# Shaping a minibinder for a Streptosporangium DUF4082 protein

An exposed isoleucine, with aromatic side chains nearby, marks the binding site on this target, a DUF4082 domain-containing protein from Streptosporangium. A 90-residue minibinder lays its strands across that patch. All structures and outcomes here are computed predictions, and no binding has been measured.

Target sequence: SVTRPYFTTQYTNGPLTALANGAEGGNGVYKYGPTNTFPTDTYKASNYWVDVVFTPSNSIWDNTAVPAVQSYPDPKPVTLGVKFKATTTGTITGIRFYKSAQDTGTHIGSLWSSDGQLLSSATFTNETESGWQQVRLSTPVNVTANTTYIASYHTTSGYWSVTRPYFTTQYTNGPLTALANGAEGGNGVYNYSATNGFPILTYQSSNYWVDVVFATPQ

Starting binder sequence: MLPIEVEVDDENDRIRVRVGDKEYELSPDNDDVEVFKPQGGNALILKDDEYRVVAARNDDGLFSRVAAYDAETGANLAFFDVEKARAAAQ

Here is the predicted structure of the unmutated complex.
Amino acid sequence: SVTRPYFTTQYTNGPLTALANGAEGGNGVYKYGPTNTFPTDTYKASNYWVDVVFTPSNSIWDNTAVPAVQSYPDPKPVTLGVKFKATTTGTITGIRFYKSAQDTGTHIGSLWSSDGQLLSSATFTNETESGWQQVRLSTPVNVTANTTYIASYHTTSGYWSVTRPYFTTQYTNGPLTALANGAEGGNGVYNYSATNGFPILTYQSSNYWVDVVFATPQ
Amino acid sequence: MLPIEVEVDDENDRIRVRVGDKEYELSPDNDDVEVFKPQGGNALILKDDEYRVVAARNDDGLFSRVAAYDAETGANLAFFDVEKARAAAQ
């Protein structure tokens, strides 16, 4: 999984913090402290307490994952997605996708219910030329454990990334599972349309390398 | 989301979709229907000035999901899970 430390350094009316070692998440060394457990009784440790609040997060794939086809030669606008579920209640705060260098258009990340209700979206900004992109959803979405959702991105330019077949079996990383093709219909999913639209088409259990940022309650 | 009703005729490779107060018949034999295969997948698409209706097939060629989108904006207006309905009828 991809776990990134998130520091909130605060010497507010609230807690003083001490740095604590967190779990090694595979993306280097980071500090991870217990939420709200840092003493706040007067400035512990002589005003040198650092209030560290980690919001652990997971994604289905980490940034080392690379699609087999990084740029499919299809210049059409399209929405591409993945059906997934989480084993615990938590919050989807973002959408990720693997961007091809030829996909120079505008991208919109979305989270949908399994019956096609748009739950949140955001336009990607400050993109790099290629590789994994990430956007924070305009409104984070609380998701129910073991309930299927769809994460997607729309590209105005196509040239999307893909590995096929891929979802011949499910893929699980920590609390997140991308569903096997056939478990609840097909996976991954797409929709050819000029604008962002709920993806319902499937082909050969393709992974279009769409992902989420999932945070669990502290 | 608008109400949607779906009638599937697998023997004749046809699906009838009602959304709003309009009814659409999708089959590969209908000249107004696009047989959509851009990745080797298979879907039928019928579009008029109000709706773009998409009937997607699964890998076995059976109708599996239907969506209706606003023809102008692309907004998702209705959805029906044919596979789930088929399973419940058994």

Each variant is made from the best design so far, called the reference, and compared with it. Substitutions are always in the binder. Residues numbered above 90 belong to the target, and lower numbers belong to the binder unless marked otherwise.

## The strands over the hydrophobic patch

What happens when R52→W, A56→I, D59→A and E83→H are combined? In the starting design, R52 hydrogen-bonds to the backbone of target Y192, A56 rests against I200, loop residue D59 hydrogen-bonds to N181, and E83 in the helix grazes G185.

Predicted affinity is much lower, and the binder cannot be placed with confidence. Lost hydrogen bonds or crowding at I200 could be responsible, but these effects cannot be separated.

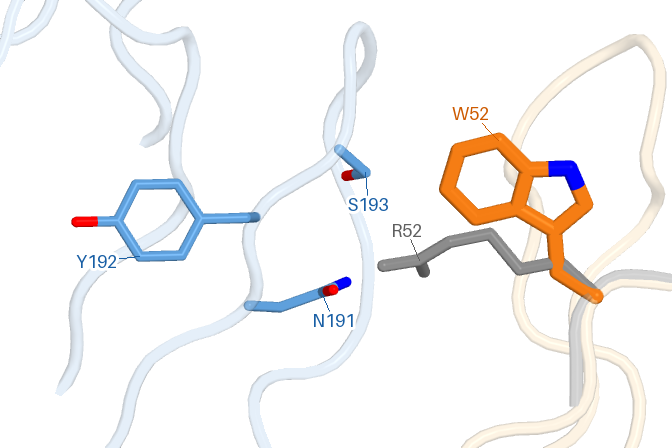
R52→W near target N191, Y192 and S193, with the variant laid onto the earlier pose, the old side chain gray, the new one orange and target residues blue. The close-ups each come from a single predicted structure, whose polar contacts are dashed; the text follows the consensus of the predictions, so the two can differ.

How does the binder respond to V66→W with N76→S? V66, on strand 7, only brushes I200, while loop residue N76 lies against F198 and hydrogen-bonds to the G116 backbone.

This variant has far lower predicted affinity, and no reliable complex emerges. Tryptophan may be too large for its place in the strand, and serine may be too short to replace asparagine.

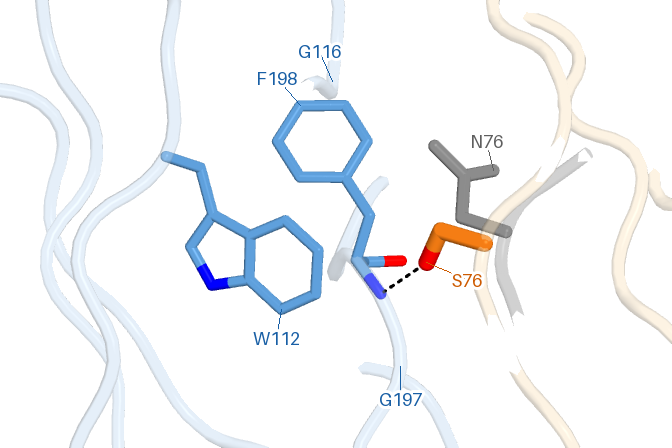
N76→S beside target W112, G116, G197 and F198.

## The amino terminus and the periphery

What do M1→K and R57→Y do together? The terminal methionine skims the target loop of D115, G116 and Q117, and R57 on strand 6 just reaches T202.

Predicted affinity is about the same, so the starting design remains the reference. K1 finds no lasting partner, Y57 stays in marginal contact with T202, and P38 gains a contact with Y190. A positive charge near acidic D115 evidently does not guarantee a salt bridge.

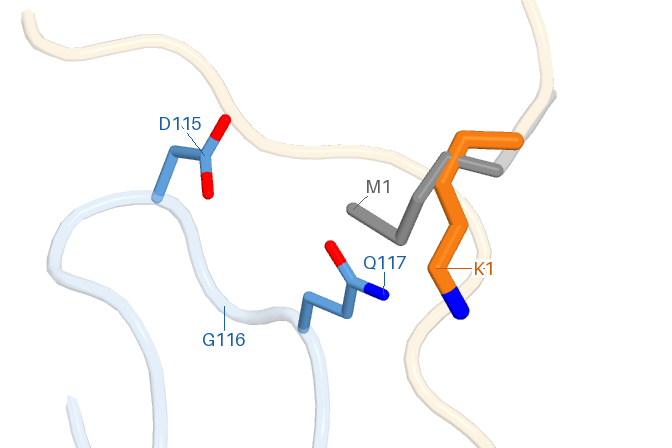
M1→K beside target D115, G116 and Q117.

Does R14→T make a difference? R14 sits on strand 2 and has no stable contact with the target.

The substitution leaves predicted affinity essentially unchanged and is not kept. Threonine makes no stable contact either, as fits a position outside the interface.

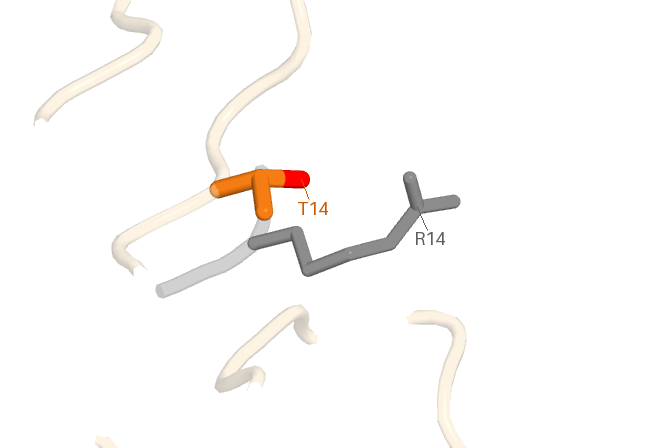
R14→T, with no target residue close enough to be drawn.

What about M1→Y? This puts an aromatic ring where methionine lightly meets the loop from D115 to Q117.

Predicted affinity holds level, and the reference stays. Y1 lies along that loop and hydrogen-bonds to the backbones of D115 and G116, while P38 picks up Y190 and Q39 picks up Y192. The added contacts bring no evident benefit, perhaps because ordering a chain end has its own cost.

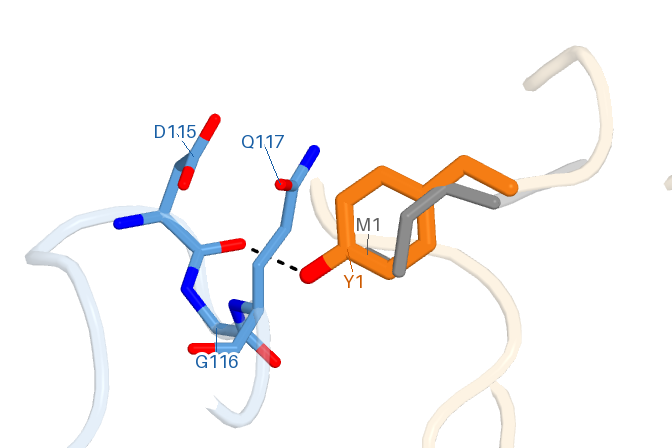
M1→Y with target D115, G116 and Q117.

## Around the target's aromatic residues

What follows from R52→L alone? The arginine, on strand 6, donates a hydrogen bond to the backbone of Y192.

Predicted affinity is much lower. Leucine cannot make that bond and holds no steady contact with the target, which suggests that this position depends on a long, polar side chain. Losing arginine may also have hurt the earlier variant containing W52.

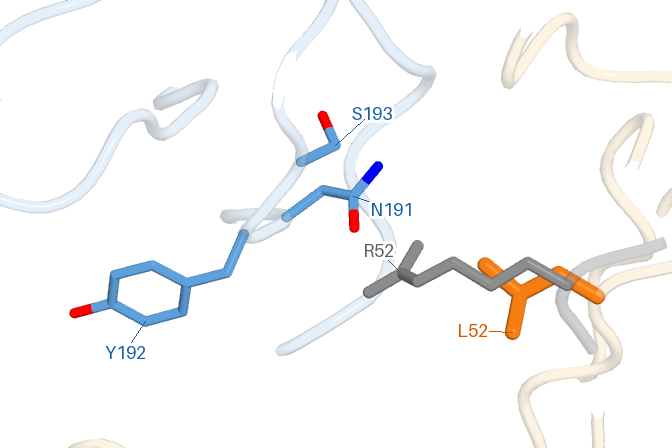
R52→L near target N191, Y192 and S193.

How do P38→M, Q39→K, G40→S and N76→I fare as a set? In the loop after strand 4, P38 leans on Y192 and G40 grazes Y203. Between them, Q39 nestles among W160, Y190, Y203 and Y208, hydrogen-bonding to R164 and Y208 and, through its backbone, to Y203. N76 contacts G116 and F198.

The set gives lower predicted affinity. M38 now meets Y203, K39 and S40 have no stable partners, and I76 keeps F198 without the bond to G116. A lysine is plausibly unwelcome beside positive R164, though it is not tested alone.

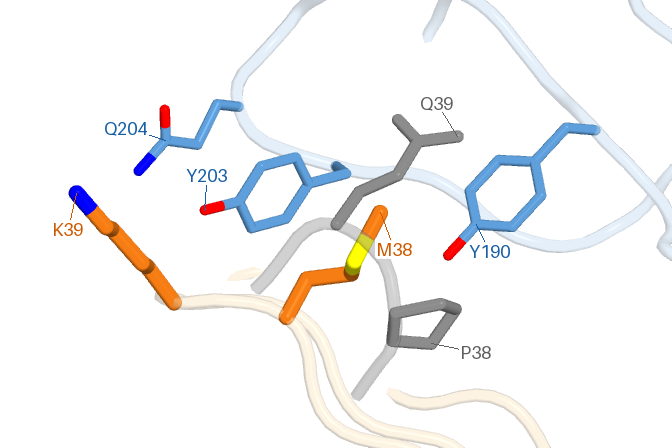
Q39→K and P38→M near target Y190, Y203 and Q204, with the old binder laid onto the new pose.

What is the effect of V53→I with F79→Y? V53, on strand 6, makes no steady target contact, whereas F79 on strand 8 sits against D115, F198 and I200.

Predicted affinity is higher, and this variant becomes the reference. Y79 keeps the same neighbors, I53 still has no target partner, and M1 settles against Q117. Tyrosine may suit the border between a hydrophobic patch and an aspartate, or isoleucine may steady the fold; the contacts do not decide between them.

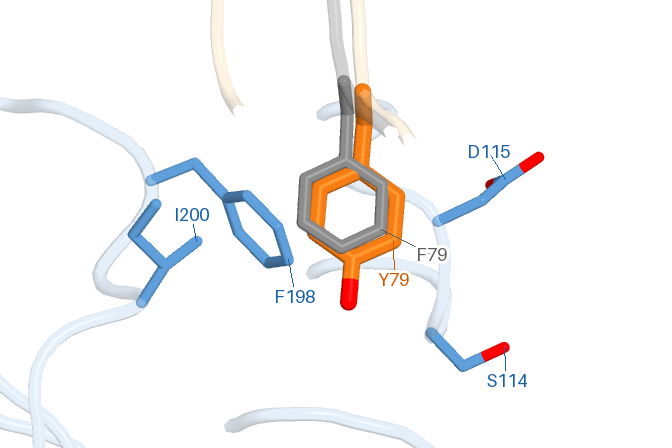
F79→Y among target S114, D115, F198 and I200.

Where do G40→V and N76→M lead? In the new reference, G40 lightly touches Y203 and N76 rests on F198.

They lead to lower predicted affinity. V40 still only grazes Y203, M76 lies against G116 and F198, and E83 gains a hydrogen bond to the G185 backbone. However, Q39 loses its contact with Y190 and its bonds to R164 and Y203. Replacing flexible glycine may distort the loop that positions Q39.

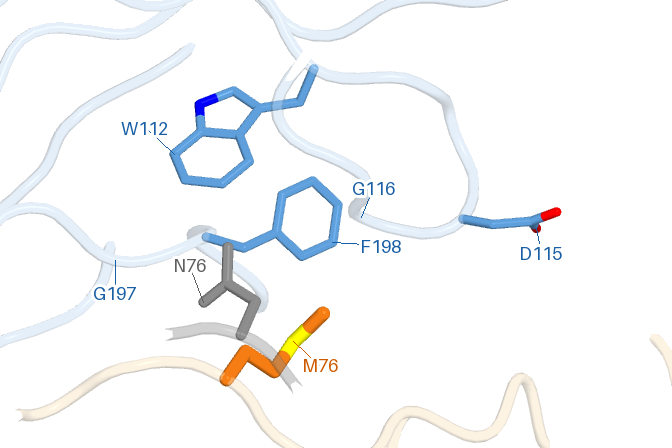
N76→M beside target W112, D115, G116, G197 and F198.

## The surface facing I200 and its margins

What does V54→A do on its own? The valine, on strand 6, presses against I200.

With alanine, predicted affinity is higher, and the substitution is carried forward. A54 scarcely reaches I200, but A43 and A56 now meet L201 and P38 meets Y190, although Q39 loses its backbone bond to Y203. The smaller side chain may let the surrounding surface settle closer.

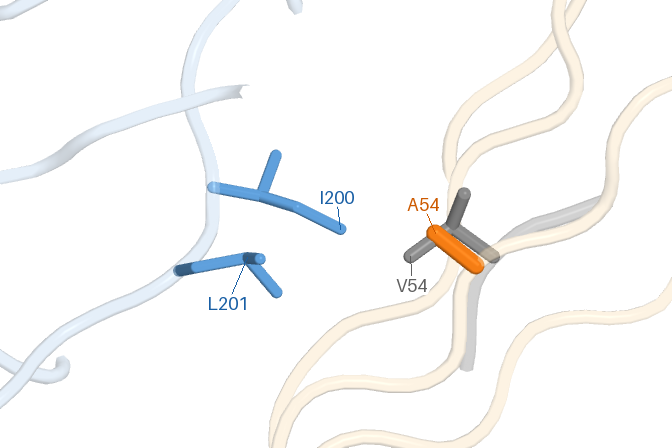
V54→A beside target I200 and L201.

What if Q39→E and R65→V accompany the reversions A54→V and Y79→F? Q39 occupies the aromatic pocket, bonding to R164, Y192 and Y208. R65, on strand 7, lies on I200 and hydrogen-bonds to the E184 backbone, close to the like charge of target K83. A54 grazes I200, and Y79 covers D115, F198 and I200.

Predicted affinity comes out lower. E39 leaves the pocket for target Y72, V54 and V65 touch I200, F79 loses it, and A43 and A56 lose L201. The bond to E184 also goes. Glutamate might seem a natural partner for R164, but burying a charge among aromatic rings may cost too much.

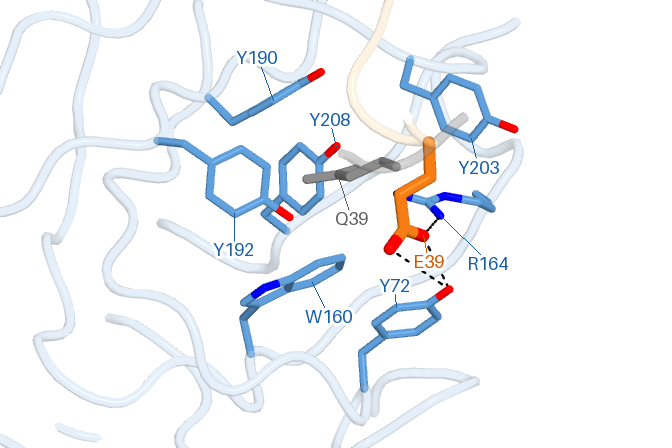
Q39→E with target Y72, W160, R164, Y190, Y192, Y203 and Y208.

How does the pairing of M1→H and A67→M turn out? M1 lies against G116 and Q117, and A67 on strand 7 sets its methyl group against I200.

The result is a much lower predicted affinity. H1 retains only G116, while M67 reaches both F198 and I200. Since other substitutions at position 1 have little effect, the likelier cause is methionine crowding a space suited to alanine.

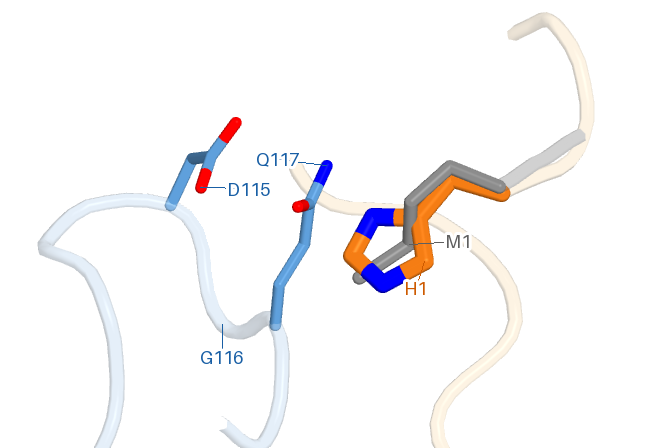
M1→H near target D115, G116 and Q117.

Do K47→V and E83→D change anything? K47, on strand 5, has no lasting target contact, and binder E83 just brushes G185.

Predicted affinity is higher, so both enter the reference. V47 likewise lacks a target partner and D83 still only brushes G185, so the contacts do not explain the gain. Valine's preference for strands is one possible contribution.

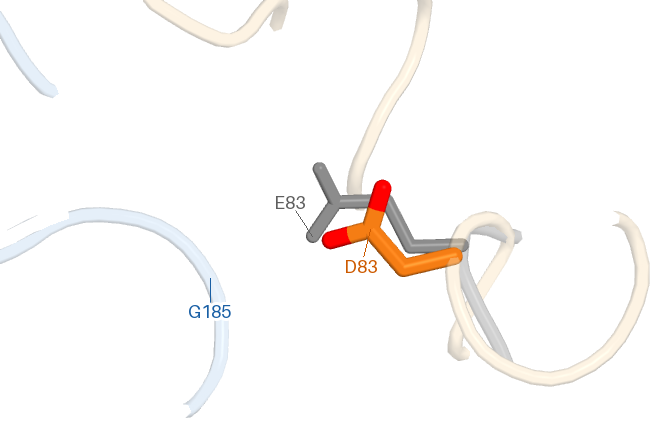
E83→D beside target G185.

What comes of F36→L, R52→D, R65→L and A67→V? F36, on strand 4, spans Y192 and L201, and R52 now only skims N191 and Y192. R65 and A67 both meet I200, with R65 also bonded to the E184 backbone.

Predicted affinity is far lower, with no trustworthy placement of the binder. Removing an aromatic ring, reversing a charge, losing a hydrogen bond and enlarging the alanine could each contribute.

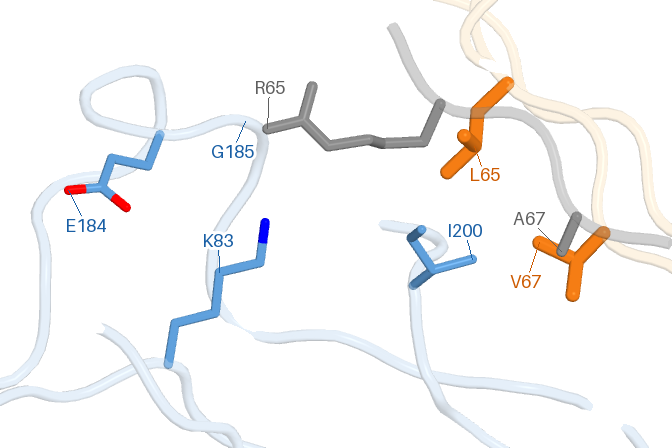
R65→L and A67→V near target K83, E184, G185 and I200.

## Strand 4, its loop and their neighbors

How does a variant with F36→M, D59→Y, R65→Q and Y69→S behave? F36 contacts Y192 and L201, and D59 bonds to N181. On strand 7, R65 lies over I200 and bonds to the E184 backbone, while Y69 bonds to that of F198.

Its predicted affinity is much lower, and the binder shifts. M36 meets target K76 and Y192, Y59 reaches Q204 and S205, Q65 moves to L201 and T202, and S69 loses touch. E34 forms a salt bridge with target K76, and P38 trades Y190 and Y192 for target Y72. The new contacts apparently cannot make up for the original fit.

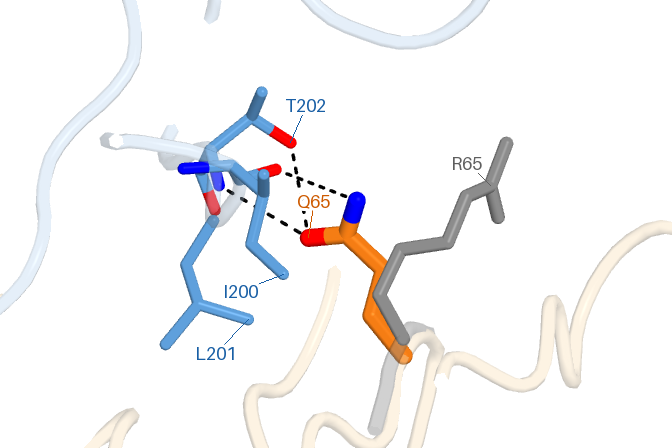
R65→Q near target I200, L201 and T202, with the old binder laid onto the new pose.

What results from F36→I, G41→E, A56→K and R65→I? F36 rests on Y192 and L201, loop residue G41 grazes Y203, A56 fits against I200 and L201, and R65 links I200 with the E184 backbone.

Much lower predicted affinity follows, and the binder's position is uncertain. A long, charged lysine is probably a poor match for I200 and L201, though the other substitutions may share the blame.

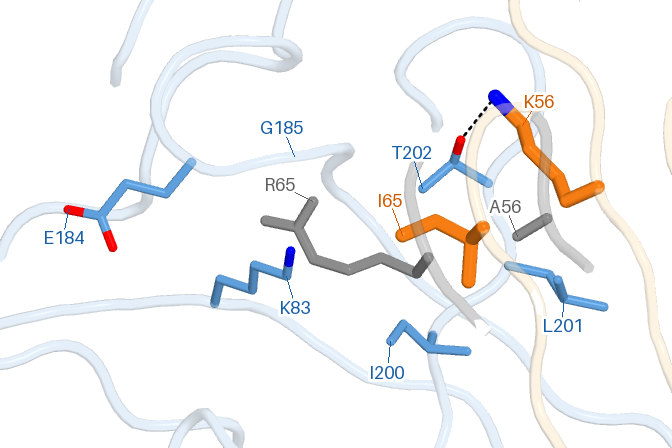
A56→K and R65→I with target K83, E184, G185, I200, L201 and T202.

How does the loop respond to P38→D and Q39→D? P38 lies against Y190 and Y192, and Q39 fills the aromatic pocket, bonding to R164, Y192 and Y208.

Predicted affinity is far lower, and the binder docks differently. Both aspartates hydrogen-bond to T202, and D39 also bonds to the backbones of Y203 and Q204. Shorter than glutamine and charged, aspartate probably cannot serve the same role in the pocket.

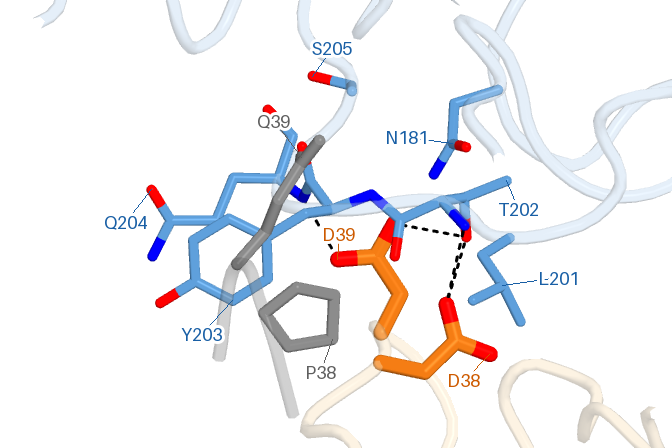
Q39→D and P38→D near target N181 and L201 through S205, with the old binder laid onto the new pose.

What do R14→T, P38→E, A54→V and A75→E produce together? P38 contacts Y190 and Y192 and A54 skims I200, while R14 and loop residue A75 have no steady target partners.

Predicted affinity is higher, and the variant becomes the reference. E38 forms a salt bridge with target K76, bonds through its backbone to Y190 and stays against Y192. V54 regains close contact with I200, while T14 and E75 remain unengaged. D59 switches from N181 to the Q204 backbone, Q39 loses Y203, and A43 loses L201. The salt bridge is a plausible source of the gain, since R14→T alone is neutral and alanine is favored at 54 in the single substitution, but no variant isolates it.

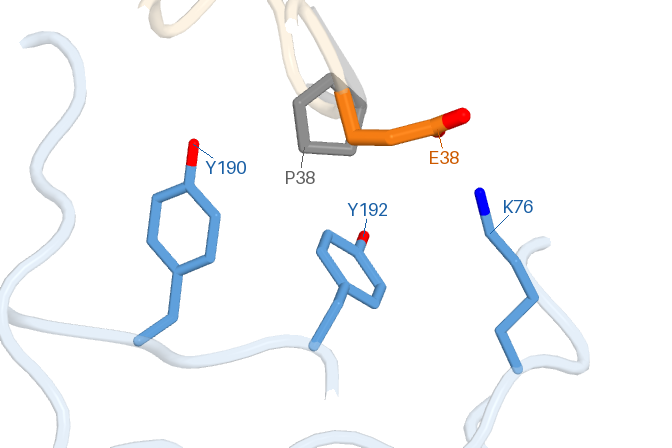
P38→E beside target K76, Y190 and Y192.

## The whole interface

That last variant is the best overall, with a confidently modelled interface and much higher predicted affinity than the start. It carries R14→T, P38→E, K47→V, V53→I, A75→E, F79→Y and E83→D, with position 54 back at valine.

Final binder sequence: MLPIEVEVDDENDTIRVRVGDKEYELSPDNDDVEVFKEQGGNALILVDDEYRIVAARNDDGLFSRVAAYDAETGENLAYFDVDKARAAAQ

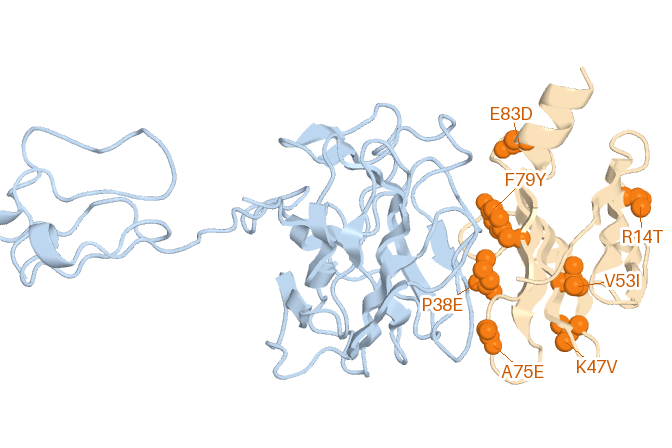
The final complex, with the target pale blue, the binder pale orange and side chains that differ from the start as orange spheres.

The predictions favor a close, low surface over target I200 and L201, with alanine at binder positions 56 and 67 and alanine or valine at 54. Aromatic residues surround it, F36 against Y192 and L201, and Y69 and Y79 against F198. In the pocket lined by W160, R164, Y190, Y192 and Y208, they favor neutral glutamine at 39, followed by flexible glycines and preceded by a glutamate that can reach target K76.

They also favor keeping the polar side chains that reach the target backbone, R65, Y69 and N76, although these are only changed in combinations. R52 is worth retaining on the evidence of a single substitution, even though its contact later fades. The changes to avoid are those that accompany lower predicted affinity: bulk at 56 or 67, a charge at 39, and the loss of those hydrogen-bonding side chains.